Researcher: The binder covers a surface made mostly of loops on the gamma-interferon-responsive lysosomal thiol protein of Arabidopsis thaliana.

The target sequence is: GKSGKVKLNLYYESLCPGCQEFIVDDLGKIFDYDLYTITDLKLFPFGNAELSDNLTVTCQHGEEECKLNALEACALRTWPDQKSQYSFIRCVESDTKGWESCVKNSGREKAINDCYNGDLSRKLILGYATKTKNLKPPHEYVPWVTLNGKPLDDSVQSTDDLVAQICNAYKGKTTLPKVCNSSASMSKSPERKWKLQVSYANKATNY

The starting design, a 68-residue minibinder, is: QIEQLKKQIQEVRQKAQELQAKAQEFDDQHGGGSAEEEQQFQQMVQKFQQLLKMLVKLQYALWELEQQ

Structure prediction before any mutation:
């Protein structure tokens, strides 16, 4: 990129447990460790949803997932900066049943509701559908992570793998965050939860 | 060659799904148990990760072949 930042794209769906844990835990470290100074984070809510010939969206985890994906797409439109976008989406993904609280406490309730209840949320979701369907290679499961446009060699299953890969990929001039020189506290922790809870891209409904 | 890769992708995906289900069932039944049970669970997780890594490699190989 222009600043040399590492492009980190997450393609996901809101009710996949692995996506929820990746967003809450792994992406949290982008901000906790100041990795945002070298990372350009982009989020793509659509995941394994299907788009019919008449443009009806069917989500892998049901109608509620469609609603939360649209809500999160609206958040991505409402805030211009990745930290604010992430903060809202982390709130929802930490407790999806409490999403209304996240909206009320965001400071942007009217903007989010206008987007969510209007035509804009649908347009945003169709845009994310296009971007997800244009993945090369096509994704096999969510959460699906690309680093500088390529799926990771190892499936991103742990925080230390993601942090190390961001640090190693960075080629810009900004001083590396301290975590890039020392990852010992995170290097050997098994990531049990989301490694088991990926949701597979497939052609059949998984209800 | 393309058909072979598609067949391999389906086989690996099925194995990953089966192991994911077995590991989840094991964790539901034995989670928080003995050190031996935790070690067995972590072995399942490691095998599952290897299957996911293989799936990504096969999909990438298929995509490259289809560009020809």
């Amino acid at each position: 990129g222009k600043s040399g930042k590492v492009k980190l794209n997450l393609y996901y769906e809101s009710l996949c447990p692995g996506c929820q844990e990746f967003i809450v835990d792994d992406l949290g470290k982008i901000f906790d460790y100041d990795l945002y100074t070298i990372t350009d984070l982009k989020l793509f809510p659509f995941g394994n949803a299907e788009l019919s010939d008449n443009l009806t969206v069917t989500c892998q985890h049901g109608e509620e997932e469609c609603k939360l994906n649209a809500l999160e797409a609206c958040a991505l439109r409402t805030w211009p900066d990745q930290k604010s976008q992430y903060s809202f989406i982390r709130c929802v993904e930490s407790d999806t049943k409490g999403w209304e609280s996240c909206v009320k406490n965001s400071g942007r309730e009217k903007a989010i509701n206008d987007c969510y209840n209007g035509d804009l949320s649908r347009k945003l979701i169709l845009g994310y559908a296009t971007k997800t369907k244009n993945l090369k290679p096509p994704h096999e499961y969510v959460p699906w992570v690309t680093l500088n446009g390529k799926p990771l060699d190892d499936s991103v299953q742990s925080t230390d793998d993601l942090v190390a890969q961001i640090c190693n990929a960075y080629k810009g001039k900004t001083t590396l965050p301290k975590v890039c020189n020392s990852s010992a506290s995170m290097s050997k922790s098994p990531e049990r939860k989301w490694k088991l809870q990926v949701s597979y891209a497939n052609k059949a409904t998984n209800y | 060659q393309i058909e072979q890769l598609k067949k391999q992708i389906q086989e690996v995906r099925q194995k990953a799904q089966e192991l994911q289900a077995k590991a989840q069932e094991f964790d539901d039944q034995h989670g928080g148990g003995s050190a031996e049970e935790e070690q067995q669970f972590q072995q399942m997780v490691q095998k599952f990760q290897q299957l996911l890594k293989m799936l990504v490699k096969l999909q990438y190989a298929l995509w490259e072949l289809e560009q020809q």

How do they meet?

Modeller: Two binder helices lie against target loops around E140 and D154, and against the C-terminal stretch carrying L196 and Y200. All structures and outcomes here are computed, with effects on binding inferred from scored models rather than measured.

Researcher: What do Q17W in helix 1 and V45Q in helix 2 do?

Modeller: The variant comes out far behind the start in the prediction. Originally, Q17 rests against target Y200 and V45 against target L196. The edited binder cannot be placed reliably, so its contacts are unknown.

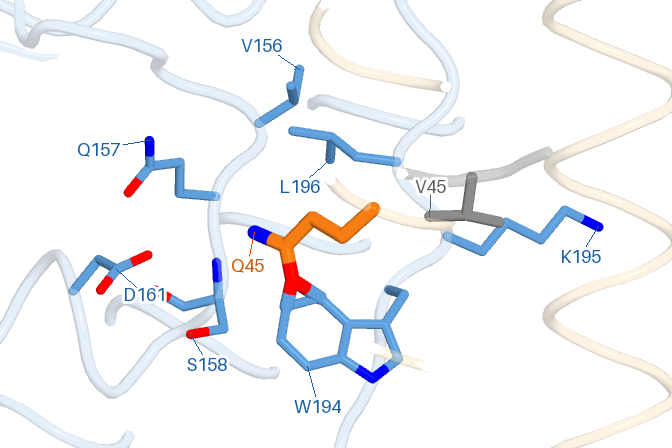
V45Q near target Q157 and L196, with the old side chain gray, the new one orange and target residues blue. Dashes in these pictures mark polar contacts in a single prediction; the discussion ignores those that don't recur across predictions.

Researcher: And Q20V with V45W?

Modeller: It is far inferior by the score, again without a dependable placement. Q20, in helix 1, hydrogen-bonds to target Y200 and the backbone of L196 and V198. Valine's side chain cannot do that, though tryptophan's bulk could also be responsible.

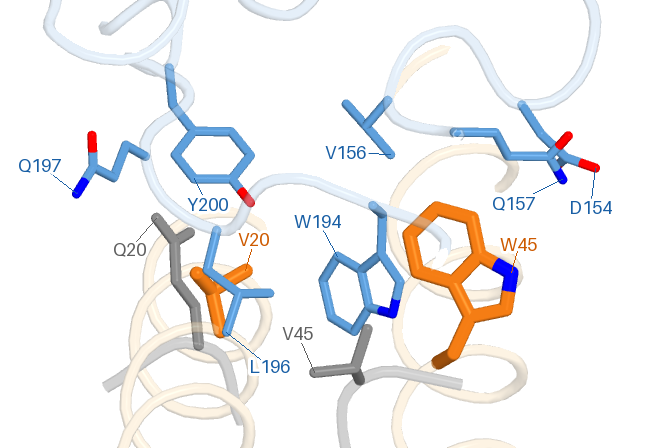
Q20V and V45W near target L196, Q197 and Y200.

Researcher: What about E36A and Q59R in helix 2?

Modeller: This comes out ahead in the prediction and becomes the best design so far. Position 59 trades a hydrogen bond to the target's P138 backbone for a salt bridge with E140, and lies along P137 and P138. The charge pairing plausibly helps, since position 36 makes no lasting contact, but neither edit is isolated.

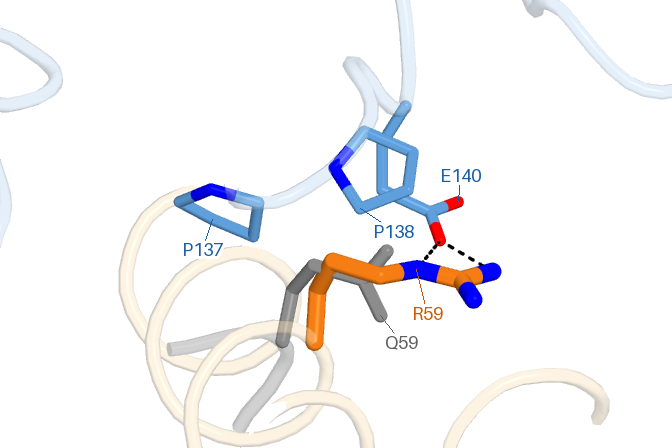
Q59R beside target P137, P138 and E140.

Researcher: On that design, what do Q17K and K53S give?

Modeller: A variant slightly superior by the score, so both carry forward. Lysine keeps position 17 against target Y200, while the small serine settles against target D154, where K53 only grazed neighbouring D153. Either could supply the gain.

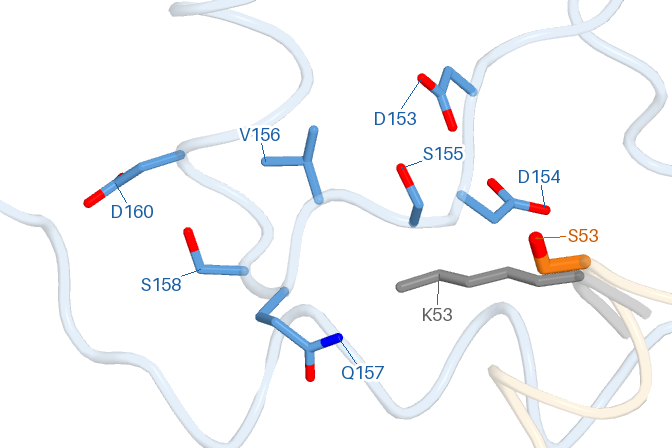
K53S near target D153, D154 and S155.

Researcher: How do R13F and Q29E fare in helix 1?

Modeller: They fall far behind in the prediction. Phenylalanine reaches target Y200, A204 and T205 but gives up arginine's salt bridge to E140. Position 29 has no stable contact either way, though its new charge may matter.

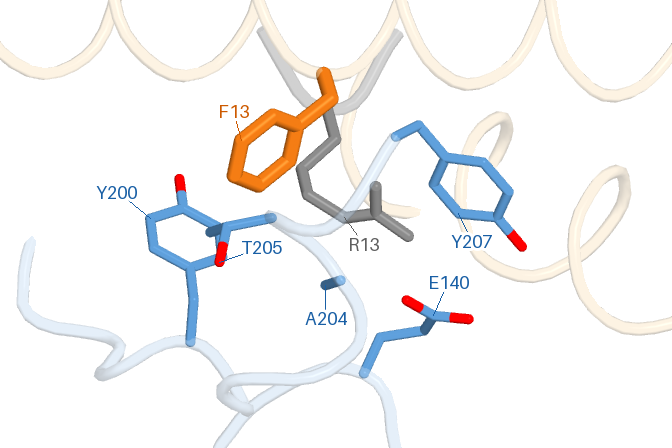
R13F among target E140, Y200, A204 and T205.

Researcher: Suppose helix 2 takes R59L and W63L?

Modeller: That is inferior by the score. The leucines still touch target K136, P137 and E140, but R59's salt bridge and its hydrogen bond to the target's N206 backbone disappear. Nonpolar contact seems a poor substitute, although W63L may contribute.

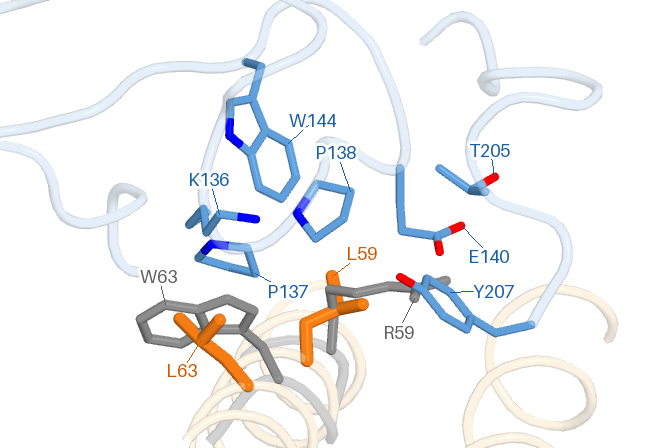
R59L and W63L near target K136, P137 and E140.

Researcher: What happens with A16F and E38M, one in each helix?

Modeller: The prediction puts them far behind, with no trustworthy binding arrangement. Beforehand, A16 just brushes target Y200 and E38 has no regular partner. A large ring might crowd Y200, but that is conjecture.

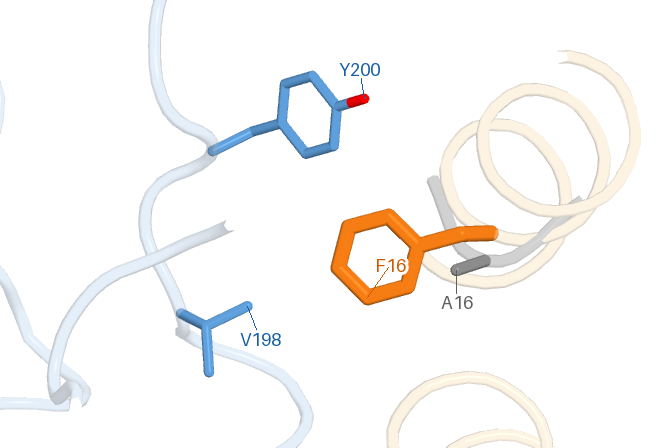
A16F near target V198 and Y200.

Researcher: And W63Y alone?

Modeller: It is about level by the score and is not kept. Tyrosine covers target K136 and P137 as tryptophan does, suggesting that either aromatic face suits the proline ring and lysine's carbon chain.

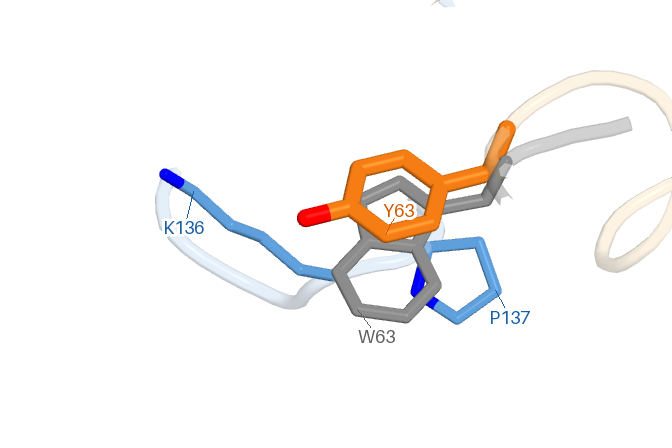
W63Y beside target K136 and P137.

Researcher: What of Q10V in helix 1 with L55N in helix 2?

Modeller: By the score, the pair is far inferior. Valine makes fuller contact with target Y207, and asparagine, like leucine, meets target E140. Elsewhere, binder Q20 loses its hold on target Y200. Asparagine is a poor helix former and might unsettle the fit, but the edits' shares are unknown.

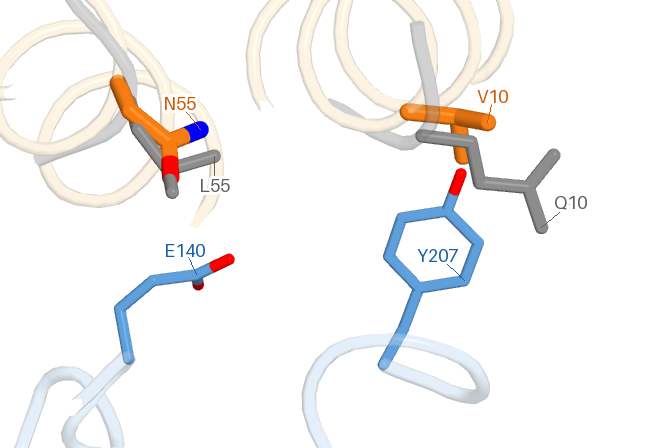
L55N and Q10V with target E140 and Y207.

Researcher: How does Q49G do?

Modeller: It comes out behind in the prediction. Glutamine leans on target K195 from helix 2, whereas glycine only skims that area. Lost packing and a more flexible helix are both plausible costs.

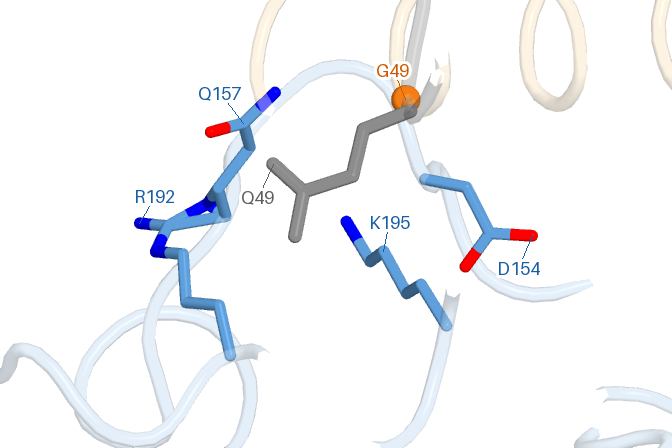
Q49G near target D154, Q157 and K195.

Researcher: And Q42D together with W63Y?

Modeller: This variant is inferior by the score. Position 42, in helix 2, stays marginal to target R192, while Y63 touches target K136 but misses P137. Since W63Y alone changes little, Q42D or the combination seems responsible, though the slight contacts at 42 do not explain why.

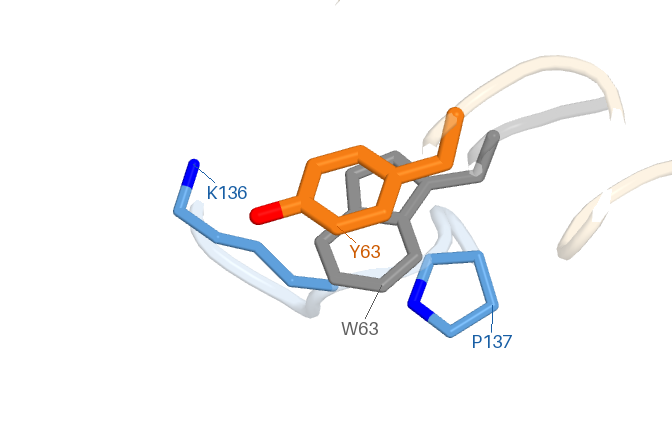
W63Y with target K136 and P137.

Researcher: What do F48Y and Y60W bring to helix 2?

Modeller: A near tie in the prediction, so neither stays. Y48 keeps phenylalanine's packing and adds hydrogen bonds to target Y200 and the K195 backbone. W60 extends from target P137 to K150 and P151. Losses elsewhere, including binder L55 against target E140, may offset these additions.

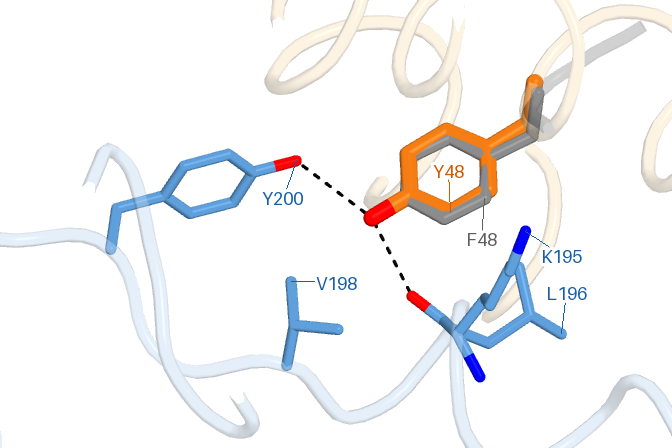
F48Y among target K195, L196 and Y200.

Researcher: And Q49E with L62F, on the same helix?

Modeller: The score is essentially unchanged, and the best design so far stands. Glutamate retains target K195 and adds S158, without a salt bridge. Phenylalanine meets target Y207, as leucine does.

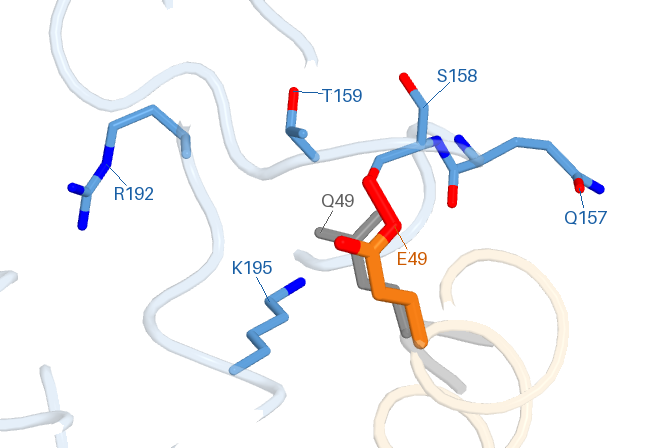
Q49E near target S158 and K195.

Researcher: What about Q46H and R59F?

Modeller: They land far behind in the prediction. Position 46 loses a faint contact with target Q157. F59 lies against target P137, P138, E140 and Y207, but cannot reproduce arginine's salt bridge or hydrogen bond. As with leucine, this suggests that polar interactions matter here, though both variants carry a second edit.

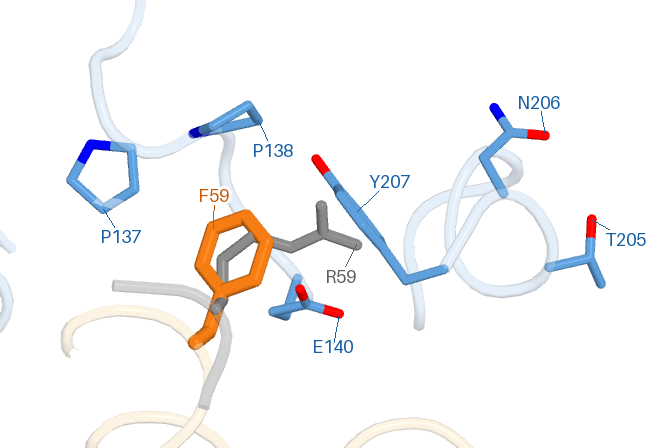
R59F among target P137, P138, E140 and Y207.

Researcher: How does F48H fare alone?

Modeller: It is superior by the score and joins the best design so far. Histidine stays against target L196 and hydrogen-bonds to Y200 and the K195 backbone, which phenylalanine's ring cannot do. Tyrosine makes those bonds too, without a net gain, so histidine's smaller ring may fit better, or Y60W may mask a benefit in that variant.

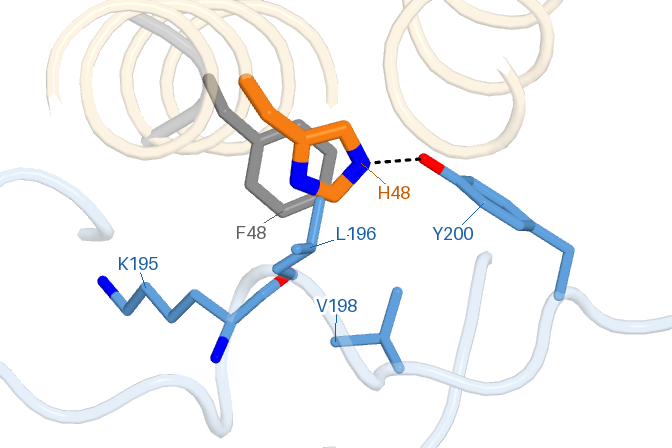
F48H among target K195, L196 and Y200.

Researcher: From there, what do V45A and Q46E do?

Modeller: They come out roughly even in the prediction and are dropped. Alanine preserves valine's contact with target L196. E46 gains a salt bridge to target K188, while binder D27 loses one to target K193, perhaps cancelling it.

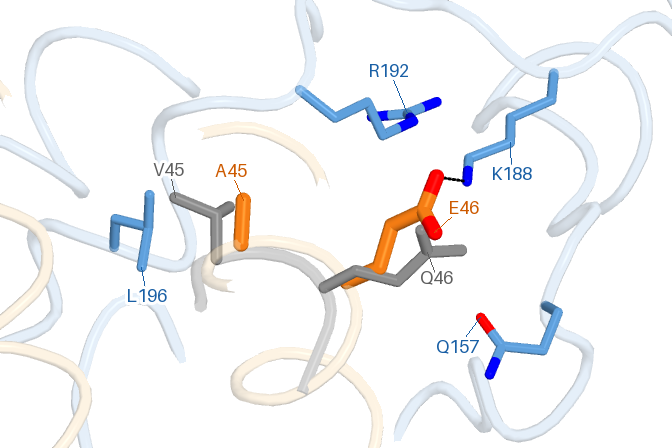
V45A and Q46E near target Q157, K188 and L196.

Researcher: And R13F paired with A16G?

Modeller: About equal by the score, so neither is adopted. F13 replaces the salt bridge to target E140 with packing against E140, Y200 and K203. Position 16 swaps packing against target Y200 for a hydrogen bond from its own backbone. The binder also shifts, which may help it manage without arginine.

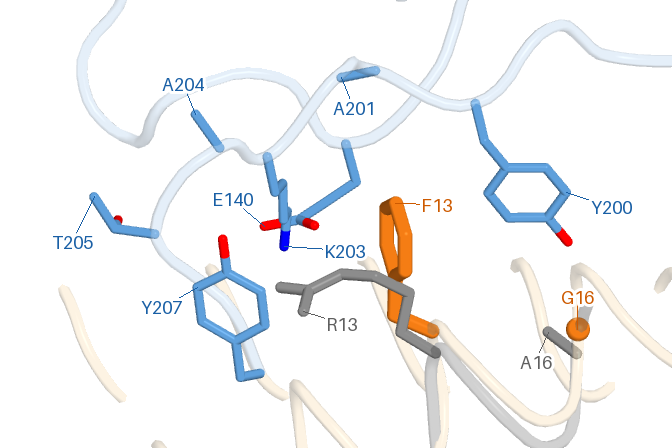
R13F and A16G near target E140, Y200 and K203.

Researcher: What does A16G do by itself?

Modeller: It comes out behind in the prediction. Without alanine's methyl group, position 16 scarcely reaches target Y200, and binder Q20 also loses its packing there. R13F apparently compensates in the paired variant, perhaps by covering that ring.

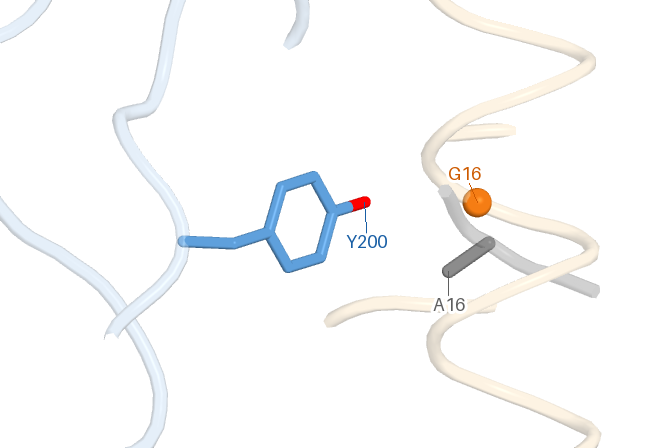
A16G beside target Y200.

Researcher: And K17W?

Modeller: The variant is inferior by the score. Tryptophan keeps target Y200 and adds K203 and A204, but binder Q20 loses its bond to the target's L196 backbone and its packing against L196 and Y200. The bulky ring seems to gain contacts at its neighbour's expense.

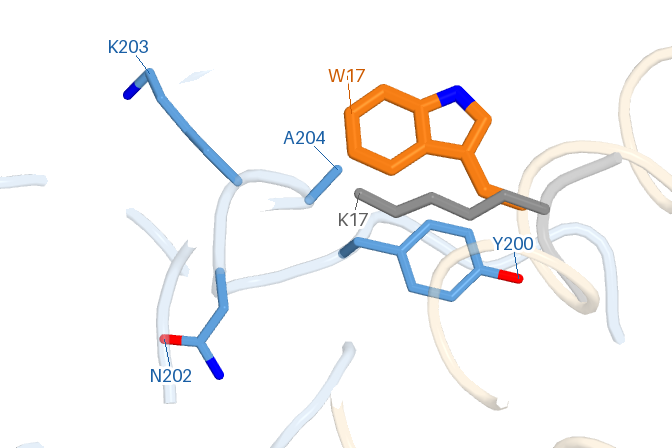
K17W near target Y200, K203 and A204.

Researcher: Which design is best overall?

Modeller: The one carrying Q17K, E36A, F48H, K53S and Q59R. It comes out far ahead of the start in the prediction, with a confidently modelled interface.

Its sequence is: QIEQLKKQIQEVRQKAKELQAKAQEFDDQHGGGSAAEEQQFQQMVQKHQQLLSMLVKLRYALWELEQQ

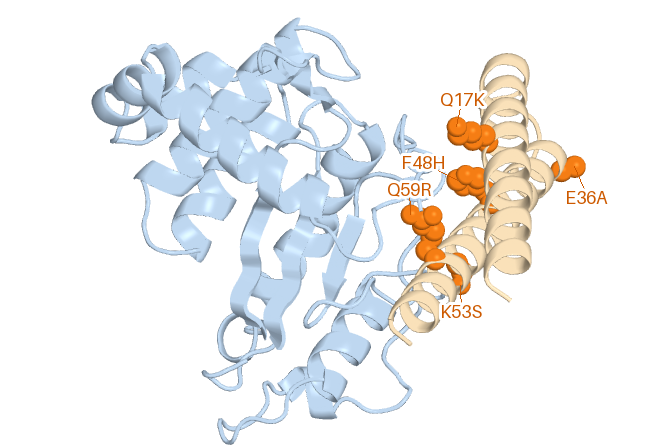
The whole final complex, with the target pale blue, the binder pale orange and side chains that differ from the start as orange spheres.

Researcher: What does this target want from a binder?

Modeller: The predictions favor hydrogen bonding combined with close packing around target L196 and Y200. Binder H48 is the clearest case, as its gain is isolated, and Q20 similarly bonds to the target's backbone. Nearby on the binder, they favor alanine at 16, lysine over tryptophan at 17, a small nonpolar residue at 45, and glutamine or glutamate at 49.

Around target P137 and E140, they favor binder R59 for its salt bridge, leucine at 55 and an aromatic ring at 63, though this rests largely on paired edits. Binder L52 and V56 supply nonpolar contact with target Y141 but are never varied.

They disfavor lone glycine edits at binder positions 16 and 49 and, less certainly, bulky rings at 16 or 45, valine at 20, aspartate at 42 and nonpolar replacements for R59. Extra contacts appear to be worth little when they displace Q20.